# Side-chain edits in a minibinder against a Riemerella DUF4469 domain

The target was a DUF4469 domain-containing protein from Riemerella, represented by what may be a single domain of it: MSVFSITDKATGKADGTLTKGKNAEIKGTYIKIDGDNPKNGIVFKNLDNQNEVKLAKDSIVINEPSRVLILVPSDLEAGNYELSITTQSSKGSILLKEPRTETLNTPITIV

The starting design was a helical minibinder of 77 residues: SQNKLYSKALRKIKKKFKKKVSALKEEAKKKGKPVEQLQRAANDVLDMVEDEGMSPEKAEKLMDEMVDDFKKQIAAQ

The predicted pose of the binder on its target:
């Protein structure tokens, strides 16, 4: 499992800048959000105050093994974040017993 | 099947990808960065291309995304 990149679909930039209320596309390997564990999901961690915002399930617009399209919450506080994905996805459509988490290496700036 | 139509193009793209990964591993080694994560990511990409029955275009895009990500990680010091 790896998280390679995120692209702001409003601007086309892949530099980690994301526009509130607009879509972002995440690419990687085995990143489909799958399984029943409540830890599964996408989390924005604010690097200034350590607050975590878990993305609502309805804001995951496309959910594929190599490609996830999200809606960035319009009420997400502007600032610097770390993005992580937690999922039970694995090779051959086998769900992991315990979820795994990978963090995008690109720092996130919500604008 | 559509997978047989893709087989020649995918073989060529996979060969090119493995060459890029080998070059990245050499660069990572020279900079004292661990190569295990890079090799694991490359293996995952190859597994997904096969498991998903990816078109050559989709496979090459995923490979390029991985290569670009690891280039940035190796350069970040």
């Amino acid at each position: 499992m790896s998280v390679f990149s995120i692209t702001d679909k409003a601007t086309g930039k892949a530099d980690g800048t994301l526009t509130k209320g607009k879509n972002a596309e995440i690419k990687g390997t085995y990143i489909k959000i799958d399984g029943d564990n409540p830890k599964n999901g996408i989390v924005f961690k604010n690097l200034d105050n350590q607050n975590e915002v878990k993305l609502a399930k309805d804001s995951i617009v496309i959910n594929e093994p190599s490609r996830v399209l999200i809606l960035v919450p319009s009420d997400l506080e502007a600032g610097n974040y770390e993005l992580s994905i937690t999922t039970q996805s694995s090779k051959g459509s086998i769900l992991l017993k315990e979820p795994r988490t990978e963090t995008l290496n690109t720092p996130i700036t919500i604008v | 099947s559509q997978n047989k139509l893709y087989s020649k193009a995918l073989r060529k793209i996979k060969k090119k990808f493995k060459k890029k990964v080998s070059a990245l591993k050499e660069e990572a080694k020279k900079k004292g960065k661990p190569v295990e994560q890079l090799q694991r990511a490359a293996n995952d990409v190859l597994d997904m291309v096969e498991d998903e029955g990816m078109s050559p275009e989709k496979a090459e895009k995923l490979m390029d995304e991985m290569v670009d990500d690891f280039k940035k990680q190796i350069a970040a010091q």

The site on the target combined strand residues, including Phe4, Ser5, Lys27 and Thr29, with loop residues, including Met1, Tyr30, Pro65, Ser66 and Lys91. The binder's second helix lay against Met1, Phe4, Thr29, Tyr30, Pro65 and Lys91, while its third helix met Phe4, Ser5, Lys27 and Ser66. Each round applied its edits to the working design, meaning the best design up to that point, and was judged against it. All structures and binding effects described here were computed, and only experiments could confirm them.

(1) The predicted effect of changing glutamate 52 to aspartate was detrimental. Glu52, on the binder's second helix, had rested against the target's Pro65. Aspartate, with the same charge but one methylene fewer, only grazed that ring, and the binder's Val45 also lost its packing on the target's Phe4. Charge alone was apparently not enough at this position, and the edit was dropped.

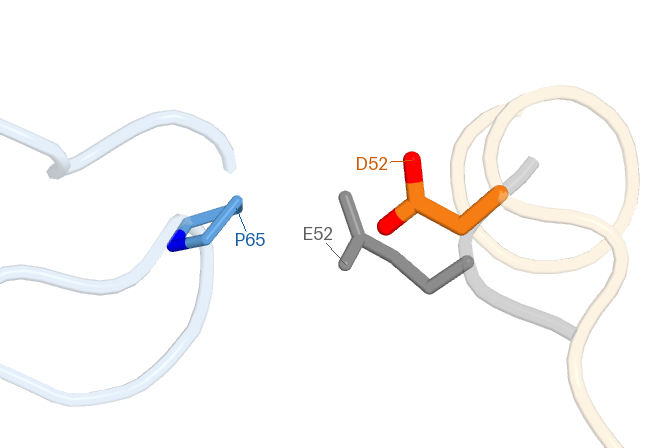
Glutamate 52 to aspartate beside Pro65, with the old side chain in gray, the new one in orange and the target in blue. Only one of the repeated predictions is pictured each time, with dashes for its possible hydrogen bonds; the discussion ignores those that don't recur across predictions.

(2) Changing aspartate 47 to tyrosine together with glutamate 52 to lysine was likely a setback for binding. On the second helix, Tyr47 packed against the target's Tyr30 and Lys91 but could not keep the salt bridge that Asp47 had made with that lysine. Lys52 left Pro65 for Tyr30 and hydrogen-bonded to the target backbone at Ser90 and Gly92, while the binder's Asp44 lost its packing on Tyr30. The new contacts seemingly did not repay the old, although neither edit could be blamed separately, and both were discarded.

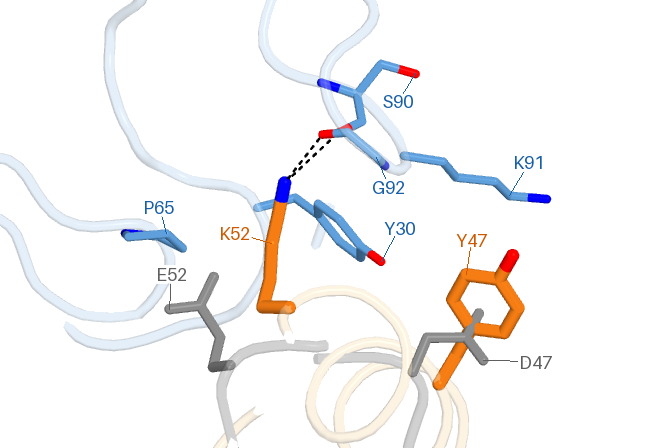
Aspartate 47 to tyrosine and glutamate 52 to lysine, with the target's Tyr30, Pro65, Ser90, Lys91 and Gly92.

(3) Upon changing glutamate 52 to asparagine, the complex was predicted to form less readily. The short, neutral amide gave up the packing on the target's Pro65 and found no lasting partner in its place. Taken with the aspartate result, this suggested that a shorter side chain could not span the gap. Glu52 was retained.

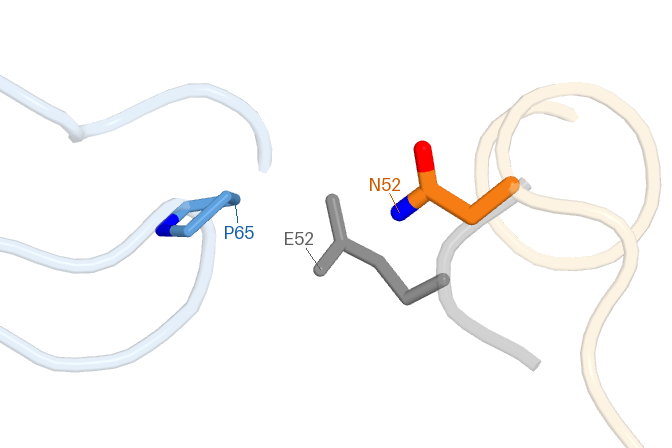
Glutamate 52 to asparagine, shown with the target's Pro65.

(4) The computed effect of changing methionine 66 to tyrosine was unfavorable. Met66, on the third helix, had packed on the target's Phe4. Tyrosine kept that contact, extended to Lys27 and Gly28, and hydrogen-bonded to the Gly28 backbone, but the binder shifted on the target. Its Asp69 gained a salt bridge with Lys27 and its Glu52 a hydrogen bond to the Gly92 backbone, whereas its Asp44 lost both Met1 and Tyr30, and its Val45 lost Phe4. The rigid ring probably fitted only at the expense of the second helix, and methionine stayed.

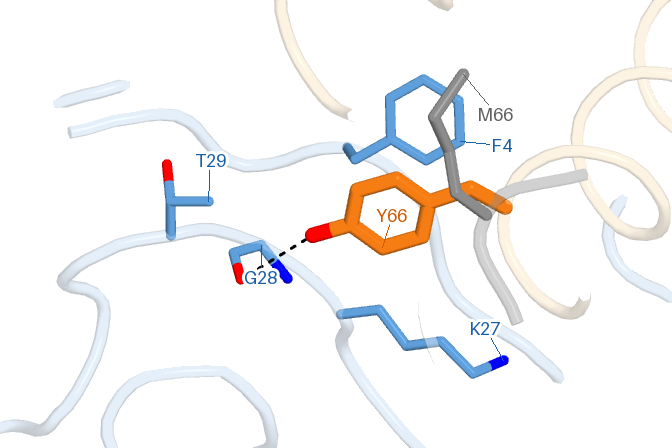
Methionine 66 to tyrosine near the target's Phe4, Lys27, Gly28 and Thr29, with the old binder laid onto the new pose.

(5) Changing aspartate 44 to glutamate was likely a wash for binding. Asp44, on the second helix, had hydrogen-bonded to the backbone of the target's Met1 and packed against Thr29 and Tyr30. The longer acid preserved all of this and added a hydrogen bond to Thr29. The extra bond brought no evident advantage, so the working design was unchanged.

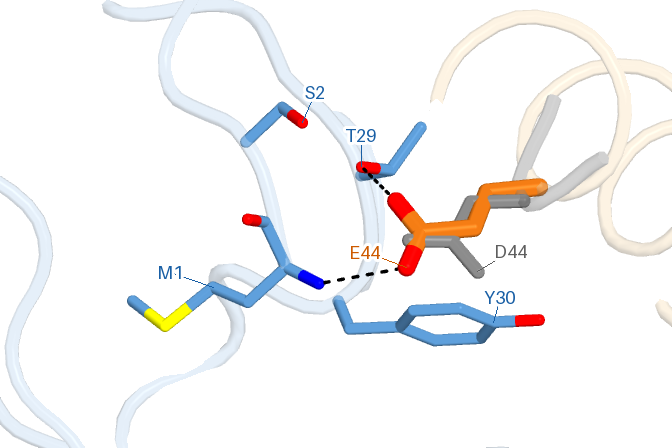
Aspartate 44 to glutamate among the target's Met1, Ser2, Thr29 and Tyr30.

(6) With glutamine 73 changed to methionine, the modelled complex formed less readily. Both side chains, at this position on the third helix, only brushed the target's Asn105, so the contacts did not explain the decline. The edit was not kept.

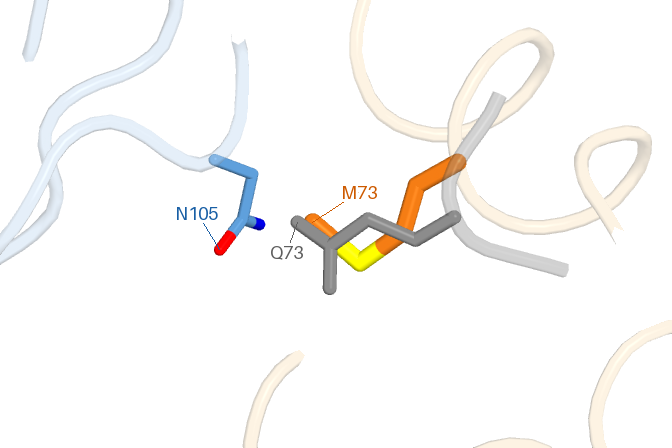
Glutamine 73 to methionine next to the target's Asn105.

(7) The predicted effect of changing alanine 41 to leucine and methionine 48 to glutamine was severely detrimental, and no reliable placement of the binder emerged. Both positions lay on the second helix. Ala41 had sat just within reach of the target's Ser2 and Phe4, while Met48 had nestled among Thr29, Tyr30, Pro65 and Ser66. Leucine may have crowded the first site, or the polar amide may have suited the second poorly, but the pair could not be disentangled. Both edits were rejected.

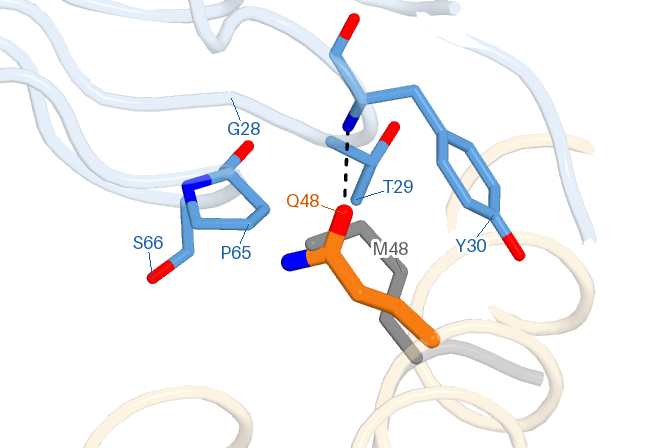
Methionine 48 to glutamine, with the target's Gly28, Thr29, Tyr30, Pro65 and Ser66.

(8) Changing methionine 66 to lysine along with aspartate 69 to glycine was likely a major setback, leaving the binding geometry uncertain. Both original residues had packed on the target's Phe4 from the third helix. Lysine would bring a charge to that aromatic surface, and glycine would remove a side chain and tend to loosen the helix. Either could have been responsible, and neither was carried forward.

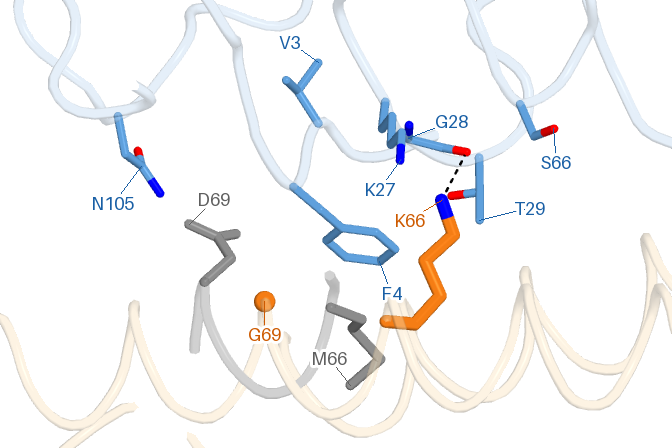
Methionine 66 to lysine and aspartate 69 to glycine around the target's Phe4, with Val3, Lys27 and Thr29 among its neighbors.

(9) Upon changing aspartate 44 to alanine, the complex was predicted to form far less readily, and the binder could not be placed with confidence. A methyl group could not reproduce the hydrogen bond to the target's Met1 backbone and offered little surface to Thr29 and Tyr30. This single edit pointed to position 44 as an anchor, and it was discarded.

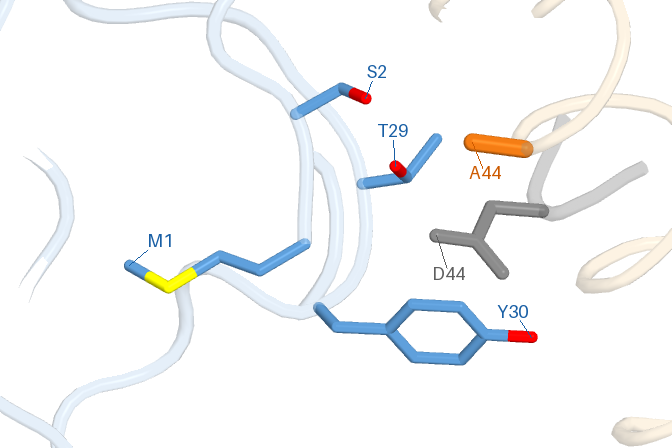
Aspartate 44 to alanine, shown with the target's Met1, Ser2, Thr29 and Tyr30.

(10) The modelled effect of changing aspartate 44 to methionine was strongly detrimental. Methionine packed against the target's Met1, Thr29 and Tyr30, but the hydrogen bond to the Met1 backbone was gone. Since glutamate had been tolerated and alanine had not, the position appeared to need the hydrogen-bonding carboxylate, for which nonpolar bulk was no substitute. Asp44 remained.

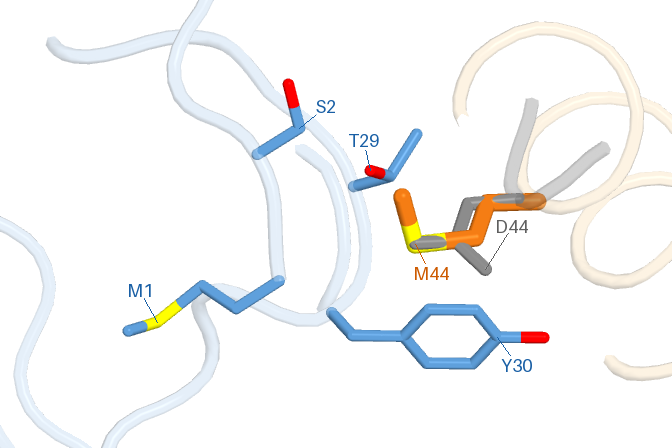
Aspartate 44 to methionine beside the target's Met1, Ser2, Thr29 and Tyr30.

(11) Changing phenylalanine 70 to tyrosine was likely a setback for binding. Either ring, on the third helix, made only glancing contact with the target's Phe4. The added hydroxyl may have disturbed the binder's own packing, but the interface showed no cause. Phenylalanine was kept.

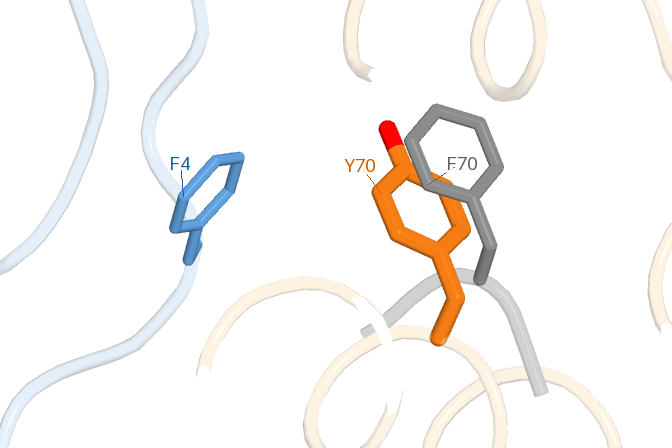
Phenylalanine 70 to tyrosine near the target's Phe4.

(12) Upon changing lysine 58 to glutamate, the complex was predicted to form more readily. Lys58, on the third helix, had lightly touched the target's Glu64 and Ser66, and Glu58 had no persistent target contact at all. The contacts therefore did not account for the gain, which may have reflected longer-range electrostatics or an effect within the binder. Glu58 entered the working design.

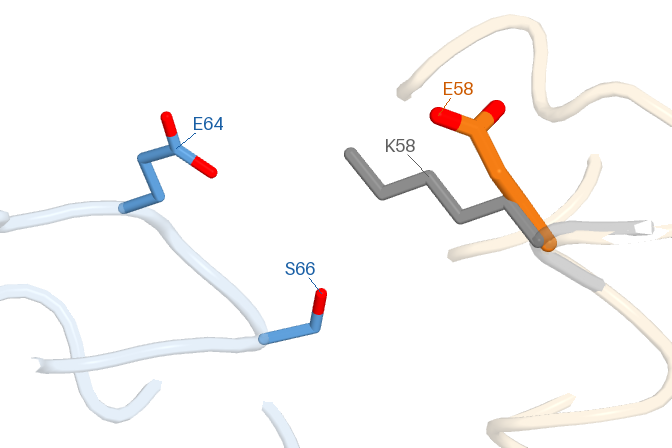
Lysine 58 to glutamate, with the target's Glu64 and Ser66.

(13) The computed effect of changing glutamate 52 to glutamine and aspartate 69 to glutamate was detrimental. Gln52 still packed on the target's Pro65, and Glu69 still packed on Phe4. The lost charge at one position or the added length at the other might have mattered, but the unchanged contacts could not settle this. Both edits were dropped.

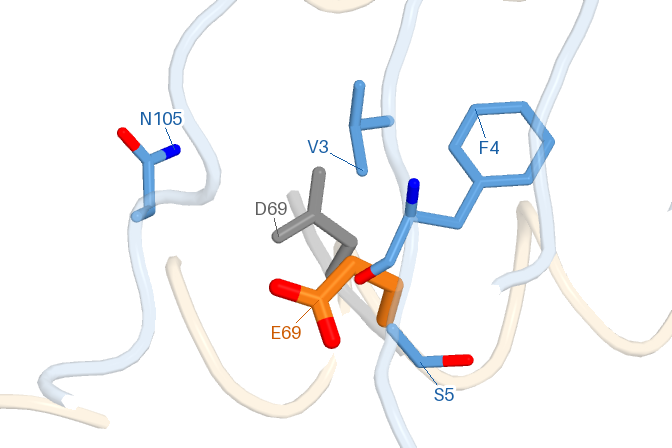
Aspartate 69 to glutamate near the target's Val3, Phe4, Ser5 and Asn105.

(14) Changing alanine 41 to tyrosine was likely a large setback for binding. The ring packed on the target's Ser2, which alanine had only skimmed, and the binder's Asp51 gained a hydrogen bond to Tyr30. On the third helix, however, Glu65 lost its packing on Phe4 and its hydrogen bond to Ser5, and Gln73 came away from Asn105. Bulk at position 41 plausibly pried that helix from the target, a reading also compatible with the earlier pair containing leucine. Alanine was retained.

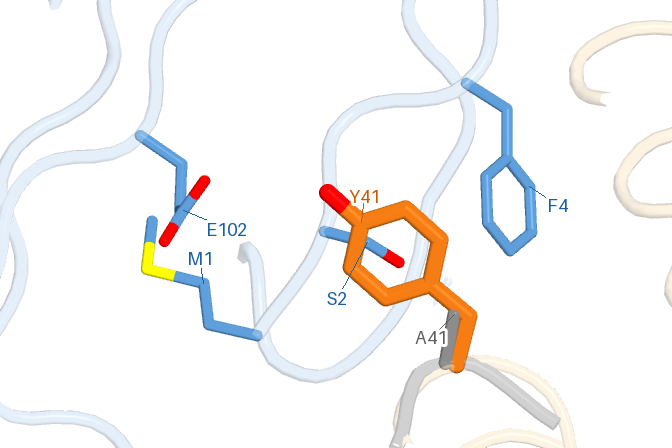
Alanine 41 to tyrosine, with the target's Met1, Ser2, Phe4 and Glu102.

(15) When aspartate 44 was changed to glutamate again, now alongside Glu58, the modelled complex formed more readily. As before, Glu44 kept the hydrogen bond to the target's Met1 backbone and the packing on Thr29 and Tyr30, and added a hydrogen bond to Thr29. This time the binder's Asp47 also hydrogen-bonded to Tyr30 and its Glu52 to the Ser66 backbone, although Glu52 came close to the like-charged Glu64. The contrast with round 5 suggested that the benefit depended on the surrounding sequence. Glu44 was carried forward.

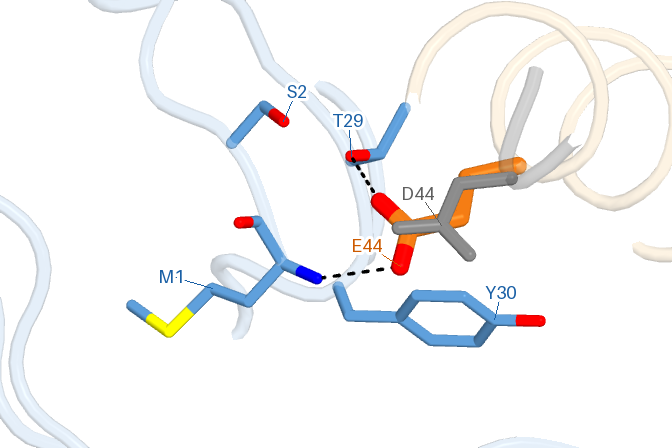
Aspartate 44 to glutamate, shown with the target's Met1, Ser2, Thr29 and Tyr30.

(16) The predicted effect of changing glutamate 65 to aspartate and methionine 66 to isoleucine was highly unfavorable. Asp65 formed a salt bridge with the target's Lys27 but lacked the hydrogen bond Glu65 had made to Ser5, while Ile66 still packed on Phe4. Elsewhere in the binder, Glu44 gained packing on Met1 and Asp51 a hydrogen bond to Tyr30, but the recently acquired bonds of Asp47 and Glu52 disappeared. The shorter acid, the branched isoleucine or both may have unsettled the fit, and neither was kept.

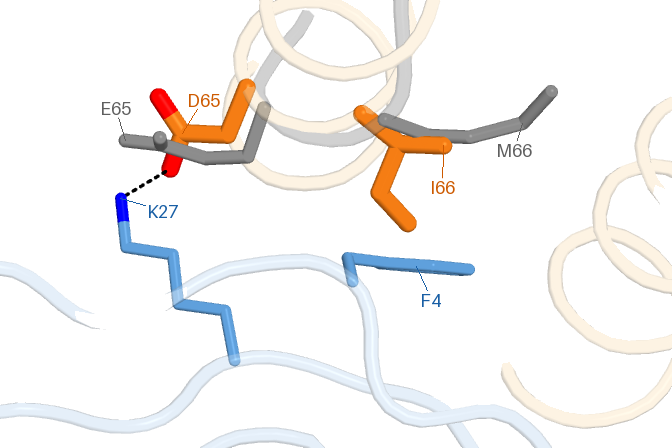
Glutamate 65 to aspartate and methionine 66 to isoleucine by the target's Phe4 and Lys27, with the old binder laid onto the new pose.

(17) Changing arginine 40 to lysine was likely a setback for binding. Neither residue, on the second helix, engaged the target consistently. Even so, the binder's Asp47 lost its hydrogen bond to Tyr30, and Glu52 lost its bond to Ser66 and moved away from Glu64, while Glu44 gained packing on Met1. Any influence was presumably indirect, and arginine stayed.

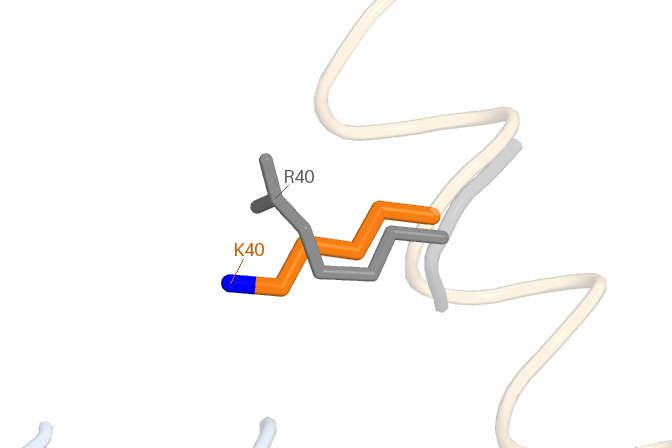
Arginine 40 to lysine, with no target residue close enough to be drawn.

(18) Upon changing glutamine 37 to lysine and valine 45 to threonine, the complex was predicted to form more readily. Both lay on the second helix. Gln37 had had no regular partner, whereas Lys37 just reached the target's Glu102, perhaps adding a weak charge attraction. Thr45, similar to valine in shape but more polar, exchanged packing on Phe4 for slight contact with Phe4 and Thr29. These faint contacts explained little, and neither edit could be credited alone. Both were adopted.

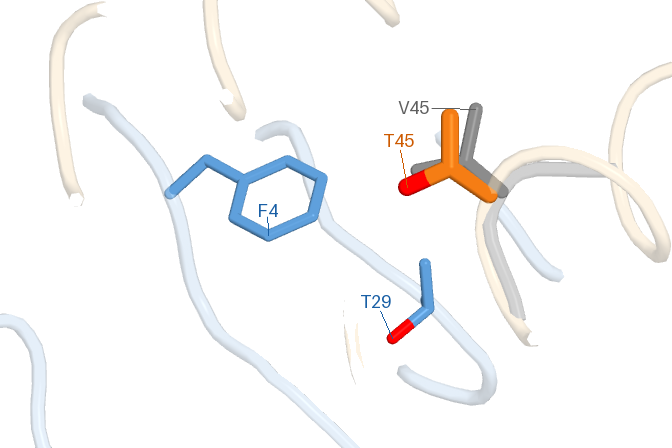
Valine 45 to threonine beside the target's Phe4 and Thr29.

The best design overall carried Lys37, Glu44, Thr45 and Glu58, and was predicted to bind far better than the starting design, with a confidently modelled interface. Its sequence was: SQNKLYSKALRKIKKKFKKKVSALKEEAKKKGKPVEKLQRAANETLDMVEDEGMSPEEAEKLMDEMVDDFKKQIAAQ

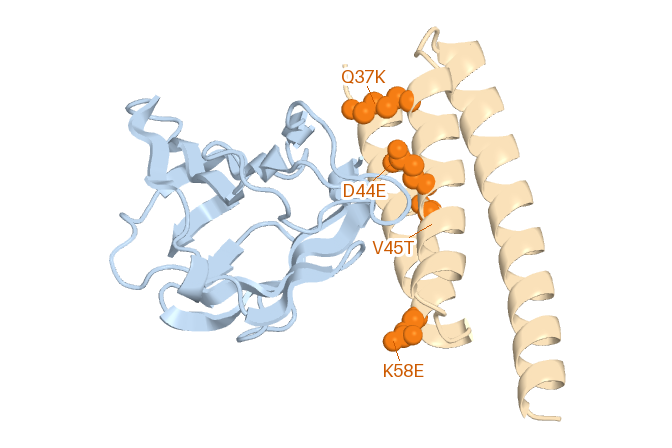
The whole final complex, with the target in pale blue, the binder in pale orange and the side chains that differ from the start as orange spheres.

On the binder's second helix, the predictions favored an acid at position 44, ultimately glutamate, which hydrogen-bonded to the target's Met1 backbone and Thr29. They also favored a small residue at 41 and a full-length glutamate at 52, reaching Pro65 and Ser66. Met48 supplied nonpolar packing among Thr29, Tyr30, Pro65 and Ser66, and Asp47 paired with Lys91 and Tyr30, although neither was edited alone.

On the third helix, the preferred arrangement covered the target's Phe4 with Leu62, a flexible Met66 and Asp69, while Glu65 reached Ser5 and Lys27, and Gln73 rested on Asn105. Lys61 also lay against Lys27, despite their like charges. At the margins, the predictions favored Glu58, the pairing of Lys37 with Thr45, and keeping Arg40 and Phe70, for reasons the contacts left unclear. The changes to avoid were nonpolar residues at 44, shorter side chains at 52, and tyrosine at 41 or 66, where new contacts came at the cost of established ones elsewhere in the modelled interface.